The target is phosphoribosyl-ATP pyrophosphatase from Nitrospirota bacterium.

Target sequence: MILDDLQAVIADRKDRPQARSYVSSLLAKGKDEILKKIGEEAIEVIVASKSGDRQQVVHEMADLWFHCMVLMPEDGVSHHDVFRELERRFNKKENRNE
Starting binder sequence: SLEKLAKIIAKLLKAFMKVNKKKKPIIDEYFKKMKPIEDALAAGKITKAEARKKSEKVEEEADKKISPLHEERSPHFTEAMRQIKALMEAANQ

This is the structural model for those sequences.
């Protein structure tokens, strides 16, 4: 799964910082910069969606997901924790309808 | 007040919409250049490693053009957050 691969790269850049890595530079700037990027990318997704440009939505959504993935280790969580929560909500909704 | 908040949000969105219009041709070119790489990989004409290397060049090209645009709109986000914080502090008085 691509998010597993991305998580592994992010963990590696945190443990072994690299001078030419964008992830390493984000981590070096600190959590507040990552949070700022998430806010900005969320706005980019909104604007792209309202413009009606499908490819721009894909591009901005990928940027948002990427920065969320960079944040997660800084808060001691993983994308698997998020998926488990979504599965819980989905299963609860399906059980109520049955 | 809700009127002050609405003005802050409107100004922020206007700045981001302006940058979004400038980003569109760059993002269009990015996907145009990515498609032949993806097609060649799917057809087995290049390896995953070759596709990754070619894609990295396309990504770097787009990033160089997009980065100044992000620098253009980033101060508007910072200022909006500062103004919202000030509104929240005043409301707690």
């Amino acid at each position: 799964m691509i998010l597993d691969d991305l998580q592994a790269v992010i963990a590696d850049r945190k443990d072994r910082p690299q001078a030419r890595s964008y992830v390493s530079s984000l981590l070096a700037k600190g959590k507040d910069e990552i949070l700022k990027k998430i806010g900005e990318e969320a706005i980019e997704v909104i604007v792209a969606s309202k413009s009606g440009d499908r490819q721009q939505v894909v591009h901005e959504m990928a940027d948002l997901w990427f920065h969320c993935m960079v944040l997660m280790p800084e808060d001691g969580v993983s994308h698997h924790d998020v998926f488990r929560e979504l599965e819980r909500r989905f299963n609860k909704k399906e059980n109520r309808n049955e | 007040s809700l009127e002050k908040l609405a003005k802050i949000i409107a100004k922020l969105l206007k700045a981001f919409m302006k940058v979004n219009k400038k980003k569109k041709p760059i993002i269009d070119e990015y996907f145009k250049k990515m498609k032949p790489i993806e097609d060649a990989l799917a057809a087995g004409k290049i390896t995953k490693a070759e596709a990754r290397k070619k894609s990295e060049k396309v990504e770097e090209e787009a990033d160089k053009k997009i980065s100044p645009l992000h620098e253009e709109r980033s101060p508007h986000f910072t200022e909006a957050m500062r103004q919202i914080k000030a509104l929240m502090e005043a409301a707690n008085q």

Every structure and every binding effect described here was computed, not measured.

Step 1 combined K24I and R73K, made on the starting design, which served as the first template (the best design so far). Lys24, on the binder's first helix, formed a salt bridge with the target's Asp53. Arg73, on the second helix, packed on the target's Glu40 and formed salt bridges with Glu40, Glu41 and Glu44. The pair was predicted to be deleterious, so the template stayed as it was. The model gave no reliable placement for either new side chain. Ile24 cannot pair with the charge on Asp53, which may be part of the reason; how much R73K contributed is unknown.

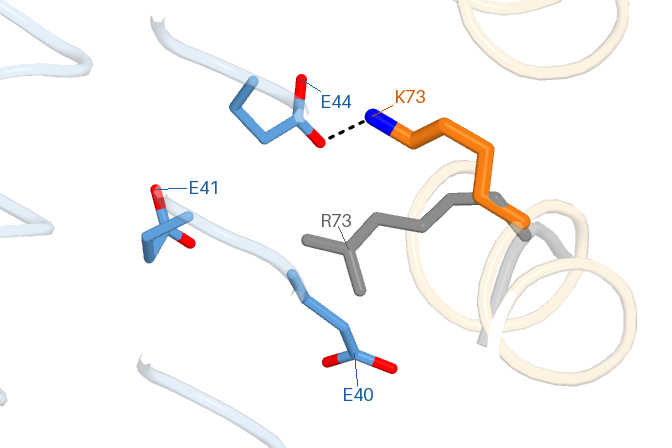
Close-up of R73K, with the old side chain in gray, the new one in orange and the target's Glu40, Glu41 and Glu44 in blue. Each close-up shows one of several predicted models, with close polar atoms joined by dashes; the text goes by what most predictions agree on, which may be fewer bonds.

Step 2 made four mutations to the same template: M17V, N20R, S74Y and F77D. On helix 1, Met17 packed on the target's Val47, while Asn20 packed on Val47 and hydrogen-bonded to Gln56 through both its side chain and its backbone. On helix 2, Ser74 hydrogen-bonded to the target's Lys36 and Glu40, and Phe77 packed on Lys36, Gly39, Glu40 and Ile43. Predicted affinity decreased sharply, and the set was dropped. No trustworthy contacts were modelled for the new residues. F77D put a charge where an aromatic ring had packed on Ile43, a likely problem, but the four effects cannot be separated.

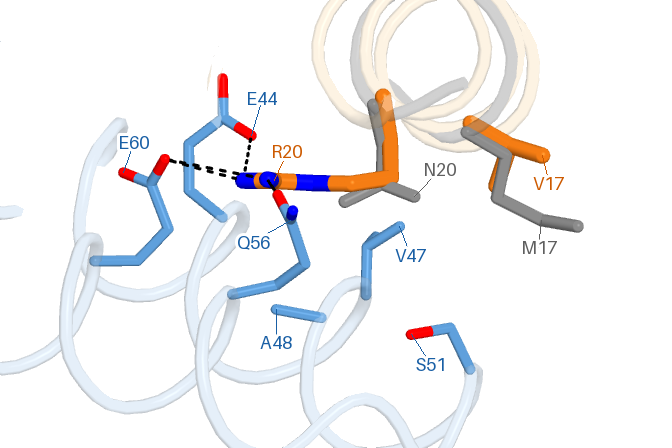
Close-up of N20R and M17V beside the target's Glu44, Val47, Ala48, Ser51, Gln56 and Glu60.

Step 3 tested I27V with F77L. Ile27, on helix 1, packed on the target's Gln56 and His59; Phe77 held the helix 2 packing just described. The calculation strongly disfavored the double mutant, and the template was kept. Its interface could not be modelled with confidence. Both mutations removed bulk, and Leu77 also lacked the aromatic ring, so poorer filling of the surface is a reasonable inference, though not one that can be assigned to either position.

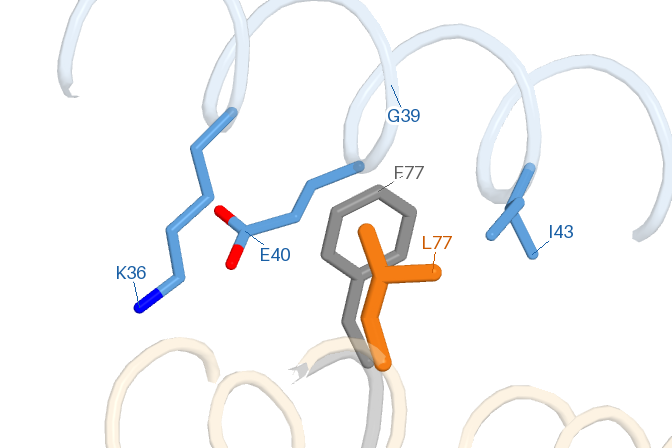
Close-up of F77L beside the target's Lys36, Gly39, Glu40 and Ile43.

Step 4 brought in L12M and F16E, both on helix 1. Leu12 packed on the target's Ile43, and Phe16 lay against Glu40, Ile43 and Glu44. This version ranked far lower than the template, which was retained. Neither replacement had a dependable modelled position. Glu16 would place a negative charge near two target glutamates, so repulsion probably hurt, with the share owed to L12M left open.

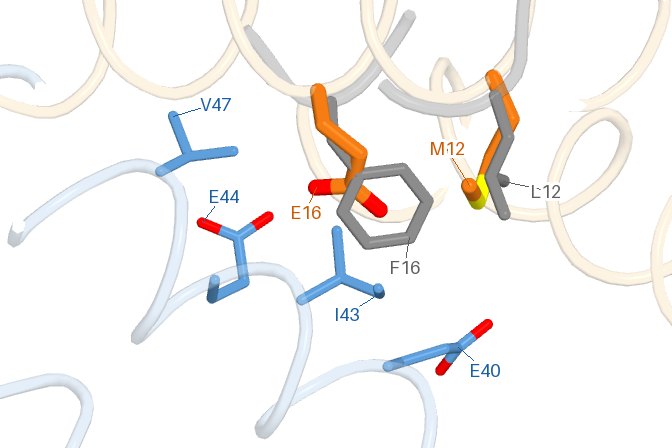
Close-up of F16E and L12M beside the target's Glu40, Ile43, Glu44 and Val47.

Step 5 paired F31Y with H70K. Phe31, on helix 1, packed on the target's Gln55, Val58 and His59, while His70, on helix 2, made only slight contact with Glu41 and Glu44. The combination was predicted to be neutral, and the template was not replaced. Tyr31 kept its packing on Gln55 and His59 but lost Val58; Lys70 gained salt bridges with the target's Glu41 and Asp63. Tyrosine preserves the aromatic ring, which may explain why the change was tolerated, although a gain at one position could have hidden a loss at the other.

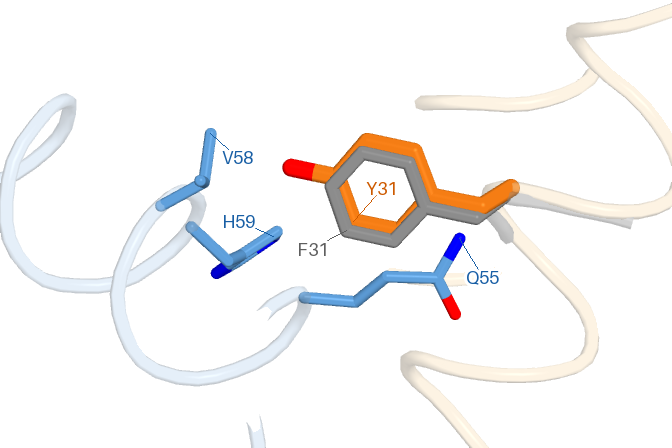
Close-up of F31Y beside the target's Gln55, Val58 and His59.

Step 6 introduced D28H and A62K. Asp28, on helix 1, sat close to the target's Asp53, like charge facing like charge; Ala62, on helix 2, had no steady contact with the target. The pair was predicted to be beneficial, and both mutations were carried into a new template. His28 hydrogen-bonded to Asp53 and packed on it and on Gln55. Lys62 hydrogen-bonded to and packed on His59, and the unchanged Lys24 now also packed on Gln56. Relief of the repulsion at Asp53 and the added contact at His59 both fit the result, but neither was tested alone.

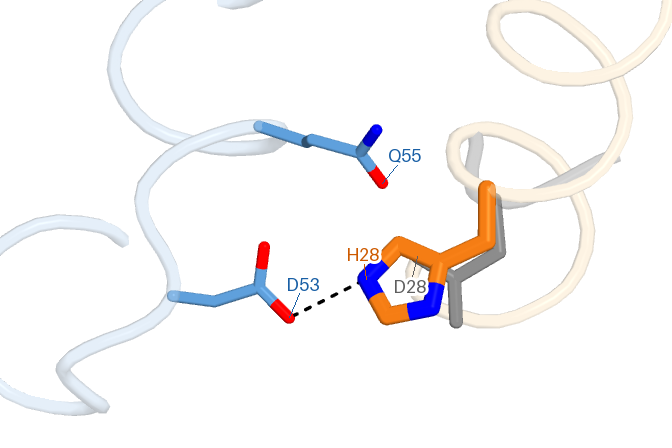
Close-up of D28H beside the target's Asp53 and Gln55.

Step 7 put K4E and N20R into that new template. Lys4, on helix 1, made no steady contact with the target, and Asn20 kept the Val47 packing and Gln56 hydrogen bonds seen earlier. The modelled interaction got weaker, so the mutations were not kept. Glu4 still touched nothing consistently. Arg20 packed on the target's Val47 and Gln56 and retained only the backbone hydrogen bond to Gln56. Arg73 gained packing on Glu44, but Lys24 lost its salt bridge with Asp53, and that lost charge pairing is a plausible cost.

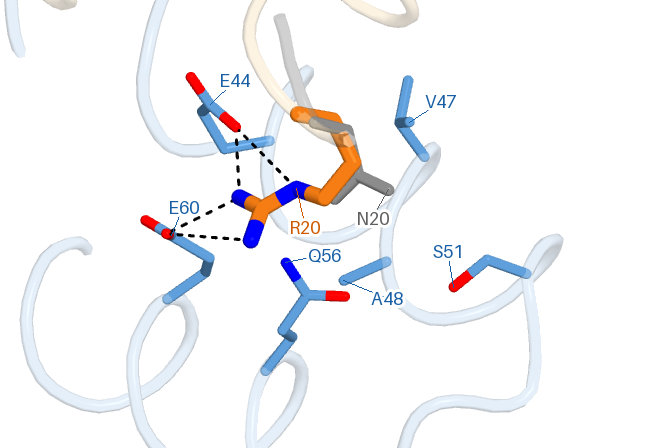
Close-up of N20R beside the target's Glu44, Val47, Ala48, Ser51, Gln56 and Glu60.

Step 8 again used N20R, this time with H28D, which restored the original aspartate. In the template, Asn20 contacted the target's Val47 and Gln56, and His28 contacted Asp53 and Gln55. The double mutant ranked lower, leaving the template in place. Arg20 packed on Val47 and hydrogen-bonded to Gln56 through its side chain, without the backbone bond. Asp28 was once more near Asp53 with the same charge, a likely source of strain, while Arg73 shifted its packing from Glu40 to Glu44.

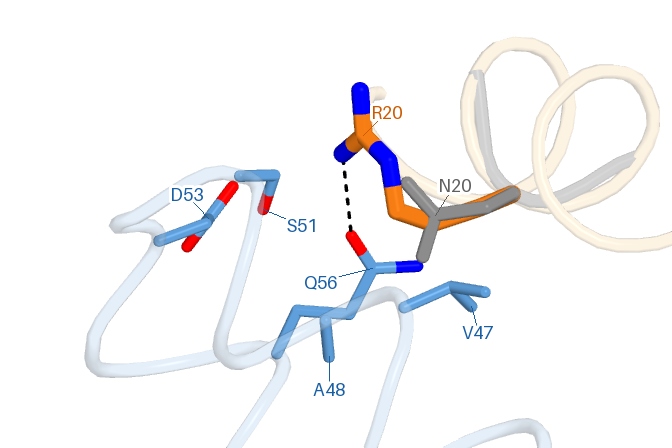
Close-up of N20R beside the target's Val47, Ala48, Ser51, Asp53 and Gln56.

Step 9 changed two positive residues to hydrophobic ones, K23L and R73W. Lys23, on helix 1, bridged the target's Glu44 and Glu60; Arg73 was the helix 2 residue paired with Glu40, Glu41 and Glu44. Together the mutations were predicted to be deleterious and were set aside. Leu23 only grazed Glu44, Gln56 and Glu60. Trp73 packed on Ile43 and hydrogen-bonded to Glu44, but the salt bridges at both positions were gone. On such an acidic patch, losing two positive charges is the simplest explanation.

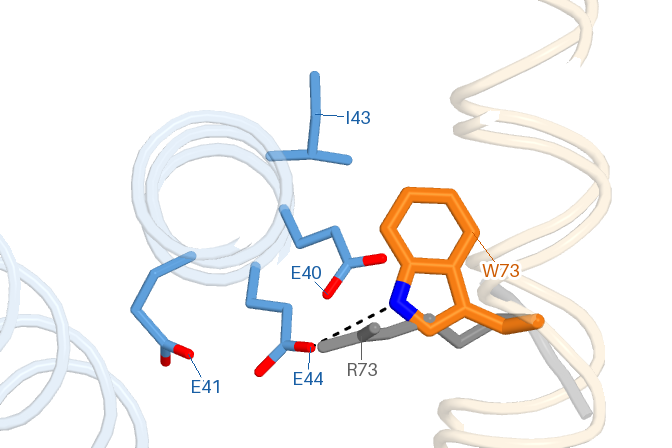
Close-up of R73W beside the target's Glu40, Glu41, Ile43 and Glu44.

Step 10 was a set of four: L13D, K23V and F31M on helix 1, and H70Y on helix 2. Leu13 was only lightly in contact with the target's Ile43, and His70 was similarly marginal near Glu41 and Glu44. Lys23 held its salt bridges with Glu44 and Glu60, and Phe31 its packing on Gln55, Val58 and His59. Predicted affinity fell by a large margin, and the template survived unchanged. The new contacts could not be modelled reliably. Val23 cannot pair with the two glutamates, a probable contributor among several.

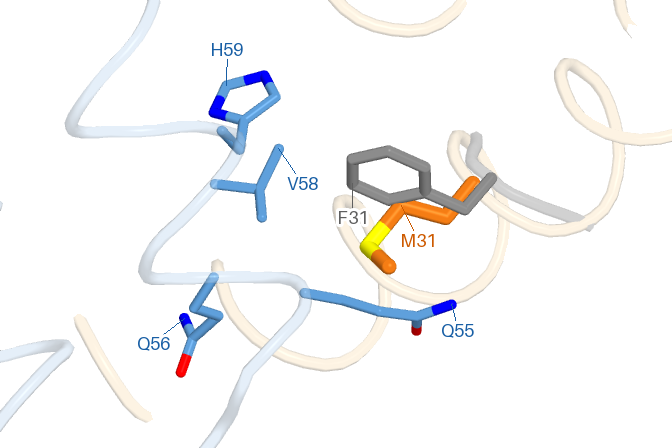
F31M laid onto the earlier design's pose, beside the target's Gln55, Gln56, Val58 and His59.

Step 11 made K62G and R73D, both on helix 2. Lys62 had been hydrogen-bonded to and packed on the target's His59, and Arg73 was still bridging the three glutamates. The calculation disfavored this pair heavily, and it was discarded. No firm pose emerged for Gly62 or Asp73. Reversing the charge at position 73 would set it against Glu40, Glu41 and Glu44, so repulsion is the likeliest cause, while the effect of K62G remains unresolved.

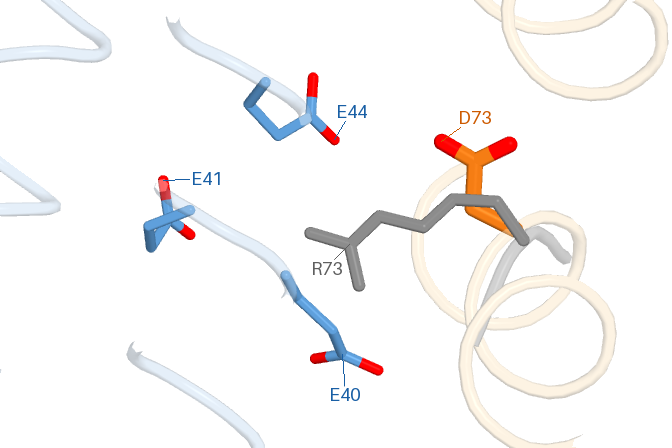
R73D laid onto the earlier design's pose, beside the target's Glu40, Glu41 and Glu44.

Step 12 joined H28Q to F31V on helix 1. His28 hydrogen-bonded to the target's Asp53 and packed on Asp53 and Gln55; Phe31 packed on Gln55, Val58 and His59. The modelled interaction weakened, and the template held. Gln28 was left with only marginal contact to Asp53 and Gln55, and Val31 reached only Gln55. Nearby, Lys24 lost its contacts with Asp53 and Gln56, and Tyr30 its packing on His59. Valine is much smaller than phenylalanine and has no ring, which may have loosened this end of the interface.

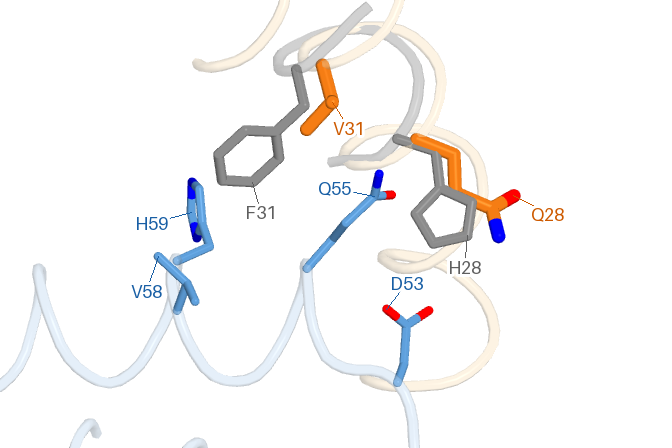
Close-up of F31V and H28Q beside the target's Asp53, Gln55, Val58 and His59.

Step 13 altered two aromatic residues, with F16Y on helix 1 and F77M on helix 2. Phe16 packed on the target's Glu40, Ile43 and Glu44, and Phe77 on Lys36, Gly39, Glu40 and Ile43. The double mutant ranked far lower and was not carried forward. Its contacts could not be placed with confidence. Tyr16 adds a polar hydroxyl and Met77 gives up the ring; either might disturb the packing around Ile43, and the data do not say which mattered more.

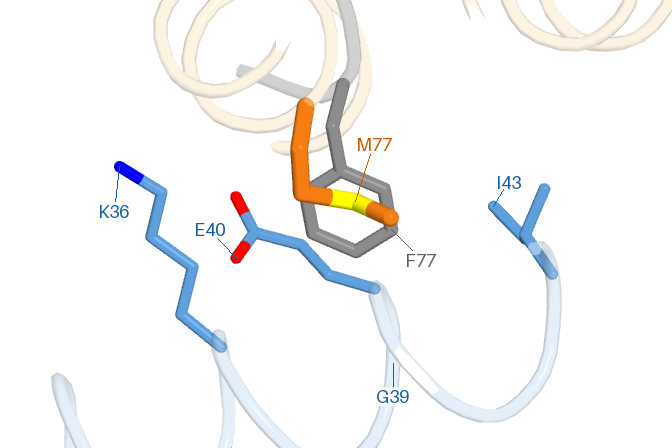
Close-up of F77M beside the target's Lys36, Gly39, Glu40 and Ile43.

Step 14 placed histidines at two neighboring helix 1 positions, K24H and I27H. Lys24 packed on the target's Asp53 and Gln56 and formed a salt bridge with Asp53, while Ile27 packed on Gln56 and His59. The pair was predicted to be strongly deleterious, and the template remained. Neither histidine had a dependable modelled pose. Histidine is more polar than isoleucine and less reliably charged than lysine, so it probably suited neither place.

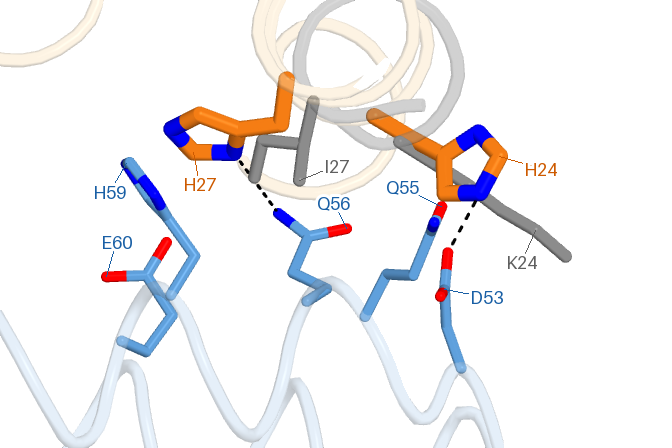
Close-up of I27H and K24H beside the target's Asp53, Gln55, Gln56, His59 and Glu60.

Step 15 combined L13I, N20R, H28D and I66L. Leu13 made slight contact with the target's Ile43, and Ile66, on helix 2, had no steady contact. Asn20 held Val47 and Gln56, and His28 held Asp53 and Gln55. This set was favored by the calculation, and all four mutations entered a new template. Arg20 now formed salt bridges with Glu44 and Glu60, packed on Val47, Ala48 and Glu60, and hydrogen-bonded to Gln56. Asp28 again faced Asp53 but hydrogen-bonded to Gln56. The new charge pairing of Arg20 is a likely contributor. N20R and H28D without the other two had ranked lower in step 8, so the improvement depended on adding L13I and I66L, yet Ile13 and Leu66 barely contacted the target and their contacts do not show why.

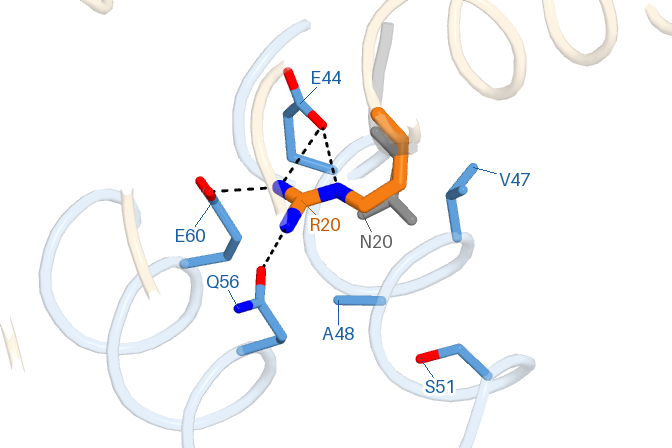
Close-up of N20R beside the target's Glu44, Val47, Ala48, Ser51, Gln56 and Glu60.

Step 16 added V19I on helix 1 and E59I on helix 2. Neither Val19 nor Glu59 had a steady contact with the target. Predicted affinity increased, and both mutations were kept. Ile19 and Ile59 made no steady contact either, while Arg73 lost its packing on Glu44 and Ser74 its hydrogen bond to Glu40. The contacts therefore do not explain the gain; an effect within the binder itself is possible but was not shown.

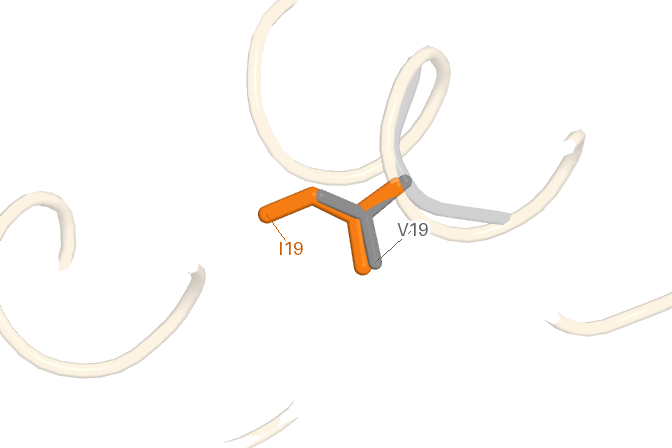
Close-up of V19I, where no target residue is near enough to be drawn.

The design from step 16 was the best overall, and it is predicted to bind far better than the starting design. It differs from the start by L13I, V19I, N20R, E59I, A62K and I66L; position 28 is back to aspartate.

Final binder sequence: SLEKLAKIIAKLIKAFMKIRKKKKPIIDEYFKKMKPIEDALAAGKITKAEARKKSEKVIEEKDKKLSPLHEERSPHFTEAMRQIKALMEAANQ

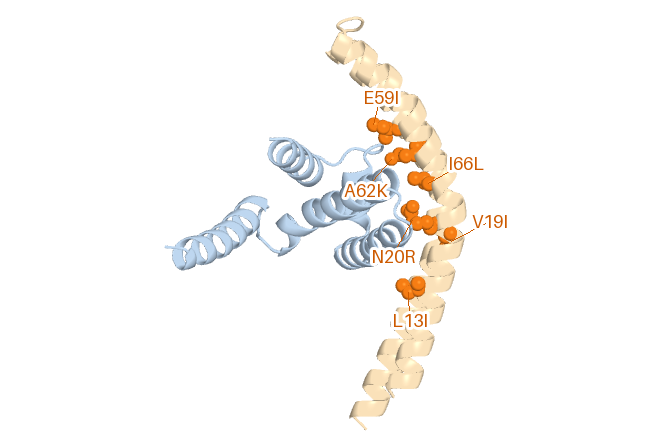
The whole final complex, with the target in pale blue, the binder in pale orange and the side chains that differ from the start as orange spheres.

What this target wants, as far as the predictions go, is a binder that joins positive charge to well-filled hydrophobic packing. Because every step changed at least two residues, the lessons about single positions are tentative.

The target's Glu40, Glu41, Glu44 and Glu60 favor positive partners. Arg73 is the clearest case: lysine, tryptophan and aspartate there all appeared in lower-ranked designs, with aspartate in one of the far worse ones. Lys23 also looks worth keeping, since leucine and valine both came with losses. Arginine at position 20 can reach Glu44 and Glu60, but its benefit depended on the surrounding sequence: it failed in three combinations before appearing in a favored one. Near Asp53, the predictions favor keeping Lys24, as isoleucine and histidine both accompanied poorer results.

Around the target's Ile43, keep Phe16 and Phe77. Glutamate or tyrosine at 16, and aspartate, leucine or methionine at 77, all occurred in designs that ranked far lower. Leu12 and Met17 pack nearby, but each was changed only once, in company. Toward Gln56 and His59, Ile27 is the safer choice over valine or histidine. Position 31 seems to want an aromatic ring: tyrosine was tolerated alongside H70K, whereas valine and methionine came with losses. Lys62 adds contact with His59 and is present in the best design, though its own effect was never isolated.

Position 28 is less settled. Histidine arrived with one gain, but aspartate returned with another despite facing Asp53, so neither is a firm rule. Finally, positions 19 and 59 show that residues without steady target contact can still matter to the prediction. The main things to avoid are negative charge facing the glutamates and the loss of aromatic bulk at 16, 31 and 77.